# Minibinder substitutions against a DnaD domain protein

The target is a DnaD domain protein from Eubacteriales.

Target sequence: MYSKVIEFYLKKINSTASFSEVKLIDSYIDEMEEDLIIEAMNITIKNNKANTRYATRYIKAILDNWLNENITTLKQYRSKGGEQNARDEPTKRSFKKGYGTKI

Starting binder sequence: NDDEEDLEEELEVLKRLINIVEELAKRNKSLSEAIRRAFRSLKRLFDYVIEEGPDEDQIELIYLKMQTLIRKILSND

Predicted complex (target, then binder):
């Protein structure tokens, strides 16, 4: 019955959360490992979103993406590279080059 | 039936919050007696409201009291 996720959320992420926000976070406890939910909260802190009006939506976006990829445990997350796998621009996008300017 | 599931979910969330306060109270040696009394009173209120079949206003009131208590405990720590 005790949840370290909800305690962490209230302590580190959103101490004035509405009941709707707490219910939203709580709904993930049955879907994913609690340590993975806390990892999403650590990412939220690292990206300076904690204690902002966007905190809960930011966490929701992370968790929904992981569920969509069938990542539900911290071990699964880490085996796919985790936070260090930024794989954010795996392809080059030298495409800020914009609109061709062939002269 | 959807209303009954929503109520059950909300009560589970409130039970988790009670357990959080219990855990925080165990960790915090300097927690004031006033805060401890407020928590005991809130637990009694929660138990009473569950027995009677709570409405949404009672659930929201209990949540707001719990949030206030958690904030006081965390700031006192």
């Amino acid at each position: 019955m005790y949840s370290k996720v909800i305690e962490f959320y209230l302590k580190k992420i959103n101490s004035t959360a509405s009941f709707s926000e707490v219910k939203l976070i709580d709904s993930y406890i049955d879907e994913m490992e609690e340590d993975l939910i806390i990892e999403a909260m650590n990412i939220t802190i690292k990206n300076n979103k904690a204690n902002t009006r966007y905190a809960t939506r930011y966490i929701k976006a992370i968790l929904d993406n992981w569920l969509n990829e069938n990542i539900t445990t911290l071990k699964q997350y880490r085996s796919k590279g985790g936070e260090q796998n930024a794989r954010d621009e795996p392809t080059k996008r030298s495409f800020k080059k914009g609109y061709g300017t062939k002269i | 039936n959807d209303d009954e599931e929503d109520l059950e979910e909300e009560l589970e969330v409130l039970k988790r919050l009670i357990n959080i306060v219990e855990e925080l109270a165990k960790r915090n040696k300097s927690l004031s007696e006033a805060i401890r009394r407020a928590f005991r009173s809130l637990k009694r209120l929660f138990d009473y409201v569950i027995e009677e079949g709570p409405d949404e206003d009672q659930i929201e009131l209990i949540y707001l009291k719990m949030q206030t208590l958690i904030r006081k405990i965390l700031s006192n720590d």

All structures and outcomes here are computed predictions of the binding interface, not measurements.

## The polar edges of the interface

R27G, in binder helix 1, is strongly disfavored by the calculation relative to the starting design. Arg27 hydrogen-bonds to target Tyr2 and forms a salt bridge with target Glu7, whereas glycine keeps no stable contact. Losing both links probably explains the drop, and glycine may also loosen the helix.

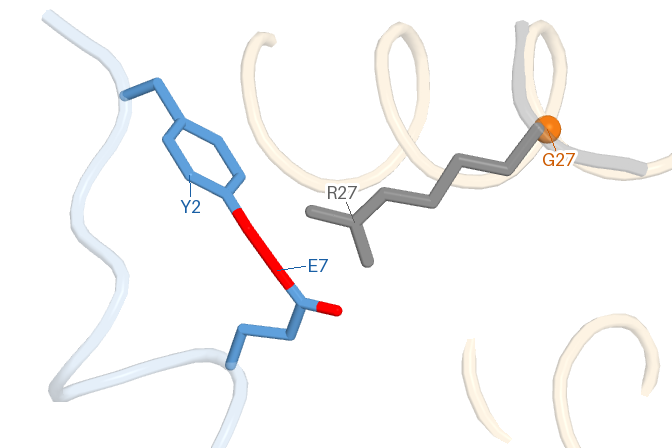
R27G beside target Tyr2 and Glu7, with the old side chain in gray, the new one in orange and target residues in blue. The close-ups each come from a single predicted structure, whose polar contacts are dashed; a bond that most other predictions lack is treated as absent in the text.

E12K+Q67H is predicted to be beneficial and becomes the incumbent, the best design so far and the basis for the next mutant. In helix 1, Glu12 rests against target Met1, while Lys12 pairs with Asp30, a better charge match for that acidic patch. In helix 3, His67 keeps the glutamine's contact with target Thr16 but moves its hydrogen bond from the backbone of Ala17 to that of Ser15. Either substitution could supply the gain.

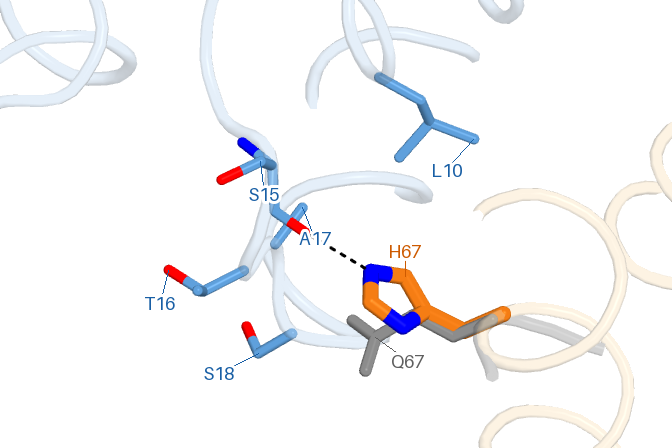
Q67H with target Leu10 and Ser15 through Ser18.

## Nonpolar side chains of helices 1 and 3

The calculation strongly disfavors L17E+I59A, which yields no reliable binding pose. In the incumbent, Leu17 of helix 1 only grazes target Ile6, Leu10 and Val22, and Ile59 of helix 3 lies against Phe19. A charge in such greasy surroundings may be costly, as may a shorter side chain at 59, but the two effects cannot be separated.

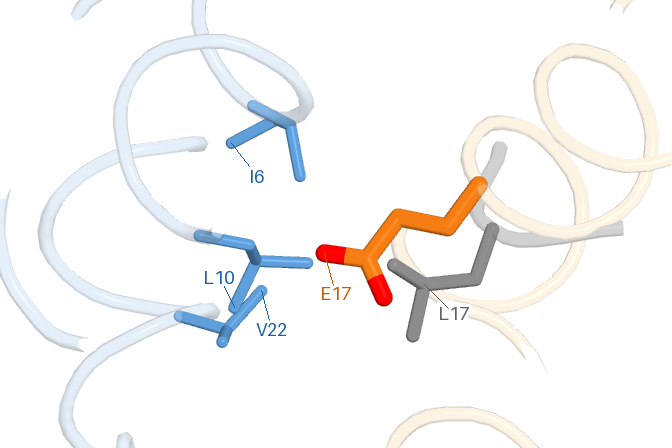
L17E laid onto the incumbent's pose, with target Ile6, Leu10 and Val22.

With L74F, near the end of helix 3, the design is expected to be a stronger binder, and the substitution is carried forward. Leu74 reaches only target Lys11, while Phe74 also covers Glu7 and Leu10. The broad ring likely buries more of this target helix, including the hydrocarbon stems of its charged residues.

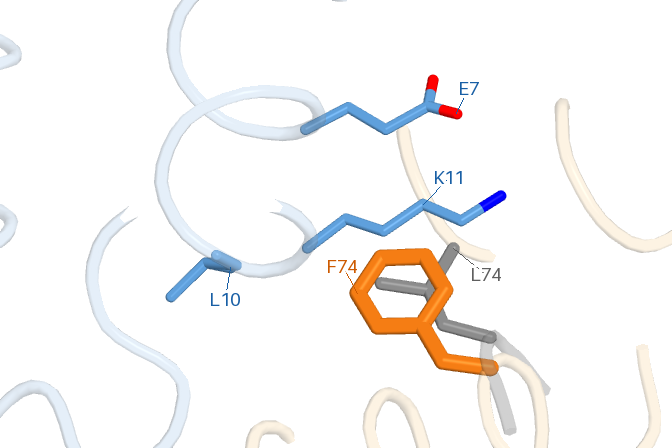
L74F with target Glu7, Leu10 and Lys11.

N19L+F74D is computed to be unfavorable. Leu19, in helix 1, touches target Met1 and Tyr2 just as the asparagine does. Asp74 gains a salt bridge to target Lys11 but gives up Glu7 and Leu10. Binder Ile70 also loses target Leu10, and binder Arg27 ends up near the like charge of Lys11. One exposed ion pair seems a poor trade for the ring's coverage, though Leu19 may contribute to the loss.

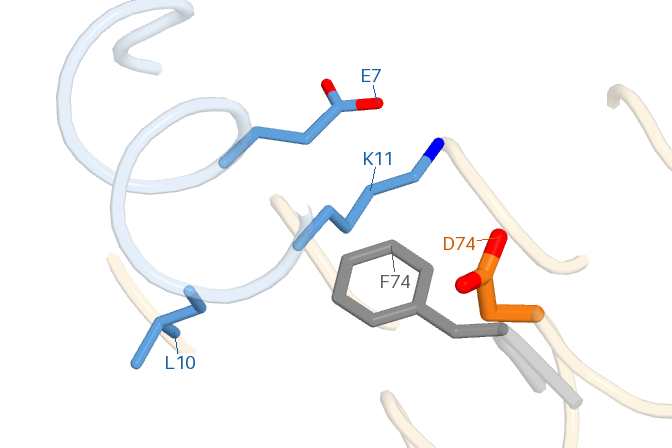
F74D with target Glu7, Leu10 and Lys11.

## Around target Tyr2 and the Ser15–Ser18 loop

The mutant E23Y+H67Q is predicted to bind far more weakly. Tyr23, in helix 1, keeps the glutamate's contact with target Tyr2, but binder Arg27 loses its hydrogen bond to that residue. Gln67 returns to bonding with the backbone of target Ala17 instead of Ser15. The cost could come from a bulky ring disturbing Arg27, from removing the histidine, or from both.

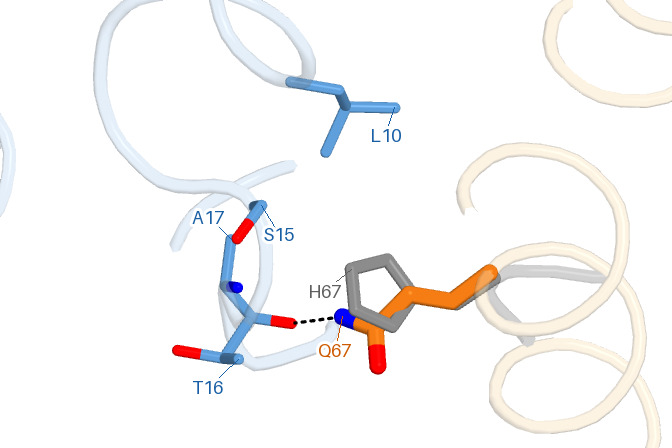
H67Q with target Leu10, Ser15, Thr16 and Ala17.

R27E is predicted to be deleterious. Like glycine, glutamate holds neither target Tyr2 nor Glu7, and binder Arg16 also lets go of target Ser3 and the Met1 backbone. Both replacements suggest that the arginine's reach and positive charge matter here.

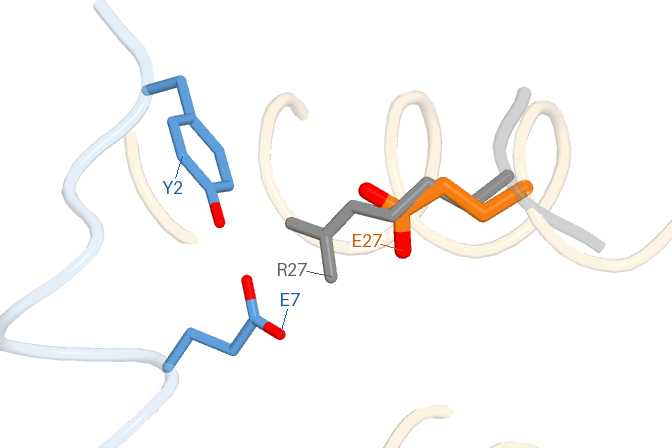
R27E with target Tyr2 and Glu7.

Y63F, in helix 3, comes out neutral in the calculation and is not adopted. The ring still sits against target Ser18, Phe19 and Val22, but without a hydroxyl it cannot bond to the Ala17 backbone. Binder His67 takes over that bond and reaches target Leu10, while binder Val13 gains target Val22. These changes plausibly offset the loss.

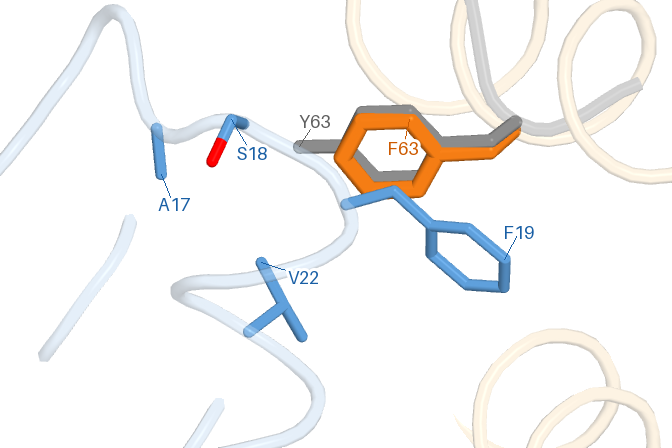
Y63F with target Ala17, Ser18, Phe19 and Val22.

## The surface from target Glu7 to Phe19

E60Y+F74M, both in helix 3, is computed to be highly unfavorable. Glu60 skims target Phe19, and tyrosine finds no lasting contact in its place. Met74 retains only target Lys11, dropping Glu7 and Leu10, and binder Arg16 loses its bond to the target Met1 backbone. This again fits a preference for a ring at 74, although Tyr60 may share the blame.

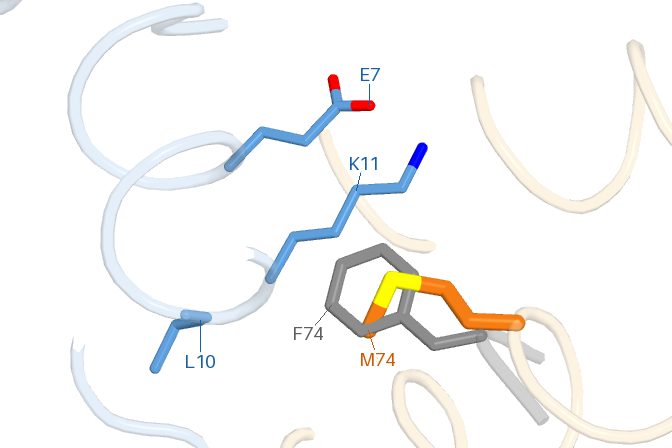
F74M with target Glu7, Leu10 and Lys11.

For L14K, in helix 1, the predicted effect is severely deleterious, and the model cannot place the binder with confidence. Leu14 lies against target Phe19 in the incumbent. A long, charged side chain may be hard to accommodate at the edge of that hydrophobic patch.

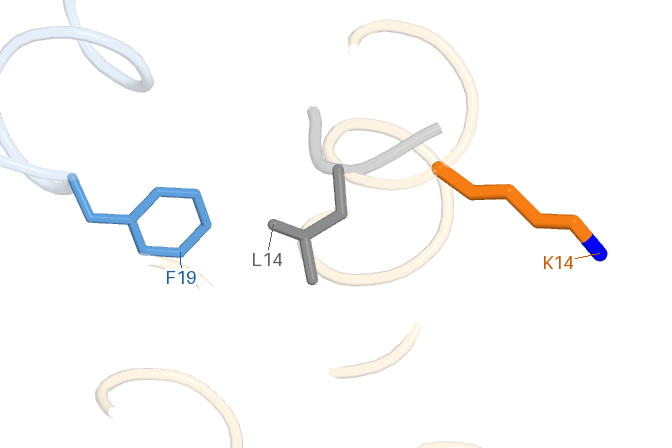
L14K laid onto the incumbent's pose, with target Phe19.

I20F+E60K is expected to be a much weaker binder. Phe20, in helix 1, meets the same target residues as the isoleucine, Tyr2, Ile6 and Glu7, while Lys60 makes no persistent contact. Binder Leu17 gains target Val22, but Lys12 loses its salt bridge to target Asp30 and Arg16 loses target Ser3 and its bond to the Met1 backbone. The larger ring may shift helix 1, though an effect of Lys60 cannot be excluded.

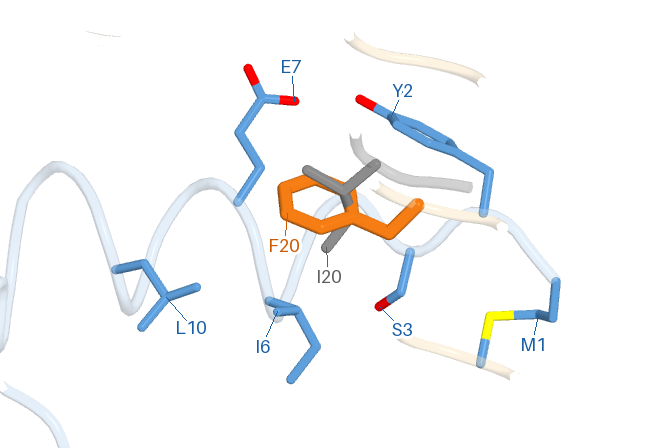
I20F with target Met1, Tyr2, Ser3, Ile6, Glu7 and Leu10.

H67G is heavily disfavored by the calculation, leaving no dependable pose. Glycine can replace neither the histidine's hydrogen bond to the target Ser15 backbone nor its contact with Thr16. The binder probably needs this hold on the target loop, and glycine may destabilize helix 3 as well.

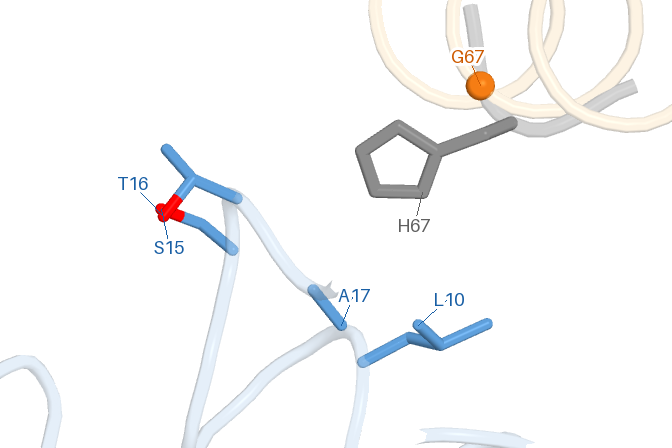
H67G laid onto the incumbent's pose, with target Leu10, Ser15, Thr16 and Ala17.

L24H, in helix 1, is predicted to bind much more weakly. Leu24 hardly reaches target Glu7, whereas His24 hydrogen-bonds to it. However, binder Arg27 loses its bond to target Tyr2, and Arg16 loses target Ser3 and the Met1 backbone. The new bond appears to come at the expense of a more valuable network.

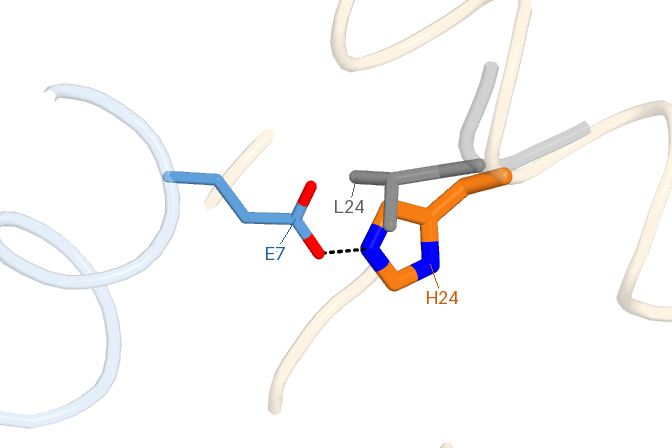
L24H with target Glu7.

## The flanks near target Met1, Ser15 and Phe19

I59L+R71V, both in helix 3, is predicted to be neutral, so the incumbent stays. Leu59 touches target Phe19 more lightly than isoleucine does, and binder Val13 picks up target Val22. Arginine and valine at 71 both merely brush target Ser15, which suggests that little depends on this position.

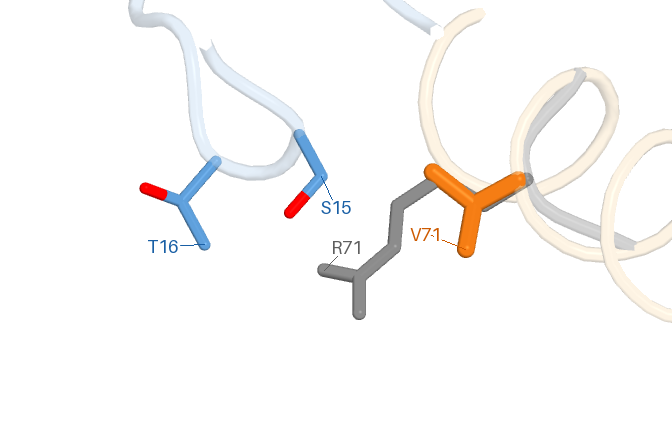
R71V with target Ser15 and Thr16.

N19G+Y63F is favored by the calculation and becomes the incumbent. Gly19 largely withdraws from target Met1 and Tyr2. Phe63 behaves as before, keeping its ring contacts while binder His67 gains target Ala17 and Leu10 and Val13 gains target Val22. Binder Leu14 loosens from target Phe19, and Arg16 no longer lies against target Asp26 and Ile29. Since Y63F alone is neutral, the gain points to N19G, on its own or together with Phe63. The contacts do not explain it, though glycine may leave room for the target's N-terminus.

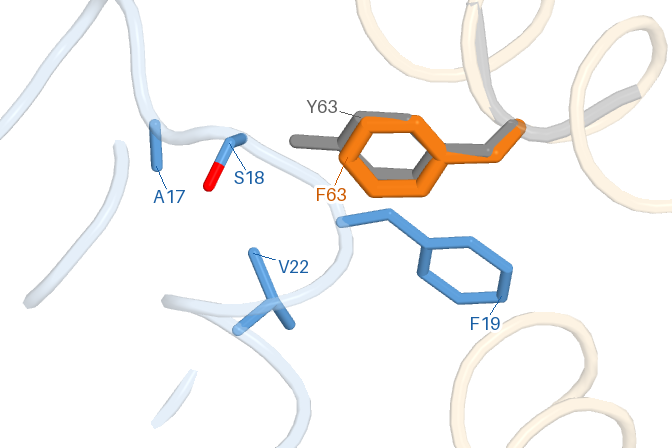
Y63F with target Ala17, Ser18, Phe19 and Val22.

The calculation finds little difference for K12A+E60H, which is not kept. Lys12 now touches target Met1 and bridges to both Asp26 and Asp30, while alanine only grazes Asp26. His60 lies against target Phe19 as Glu60 does here, and binder Arg16 settles back against target Asp26. The exposed salt bridges may be worth little, or these other changes may compensate.

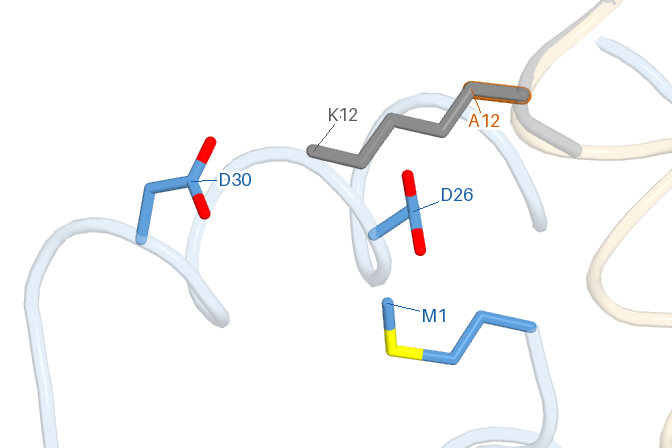
K12A with target Met1, Asp26 and Asp30.

K12R+L14A is also computed to be neutral and is set aside. Arg12 preserves the lysine's contacts with target Met1, Asp26 and Asp30. Ala14 gives up an already faint contact with target Phe19, and binder Ile59 loses that residue too, while Leu17 gains target Leu10. Tolerance of alanine in this background suggests that L14K suffers more from adding lysine than from removing leucine.

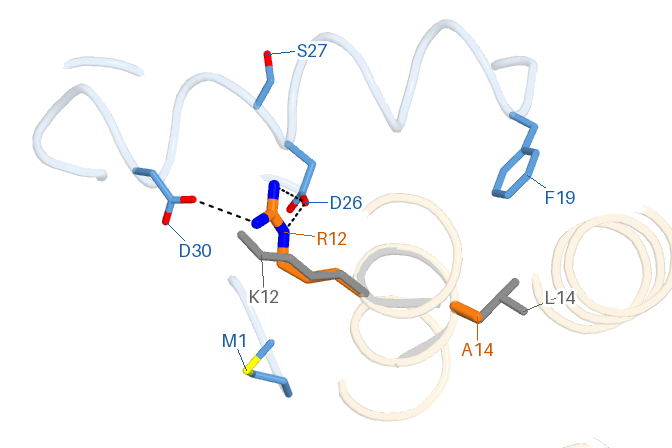
K12R+L14A with target Met1, Phe19, Asp26, Ser27 and Asp30.

## The interface as a whole

The best design carries E12K+N19G+Y63F+Q67H+L74F. It has a confidently modelled interface and is predicted to bind far more tightly than the starting design.

Final binder sequence: NDDEEDLEEELKVLKRLIGIVEELAKRNKSLSEAIRRAFRSLKRLFDYVIEEGPDEDQIELIFLKMHTLIRKIFSND

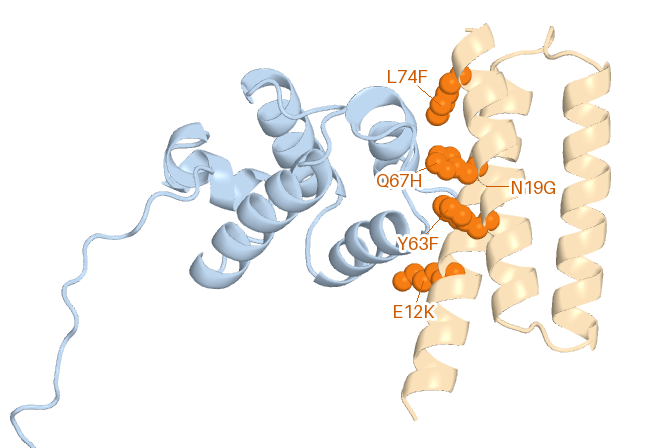
The final complex, with the target in pale blue, the binder in pale orange and side chains that differ from the start as orange spheres.

On binder helix 3, the predictions favor phenylalanine at 74 over target Glu7, Leu10 and Lys11, and histidine at 67 bonding to the backbone of the target loop. An aromatic ring at 63 covers target Phe19 and Val22, with no apparent need for a hydroxyl. On helix 1, they favor Arg27 for target Tyr2 and Glu7, and glycine at 19 when paired with Phe63. Binder Val13 and Ile20 supply nonpolar contact, and Arg16 pairs with target Asp26. Lysine or arginine at 12 complements the target's acidic patch but appears dispensable, and position 71 seems permissive.

The predictions argue against glycine at binder positions 27 or 67, glutamate at 27, lysine at 14 and histidine at 24. With less certainty, because these changes come in pairs, they also discourage a charge at 17, alanine at 59, aromatic rings at 20 or 23 and removing the ring at 74. Throughout, a new hydrogen bond or salt bridge is no guarantee of a predicted gain when it displaces existing contacts.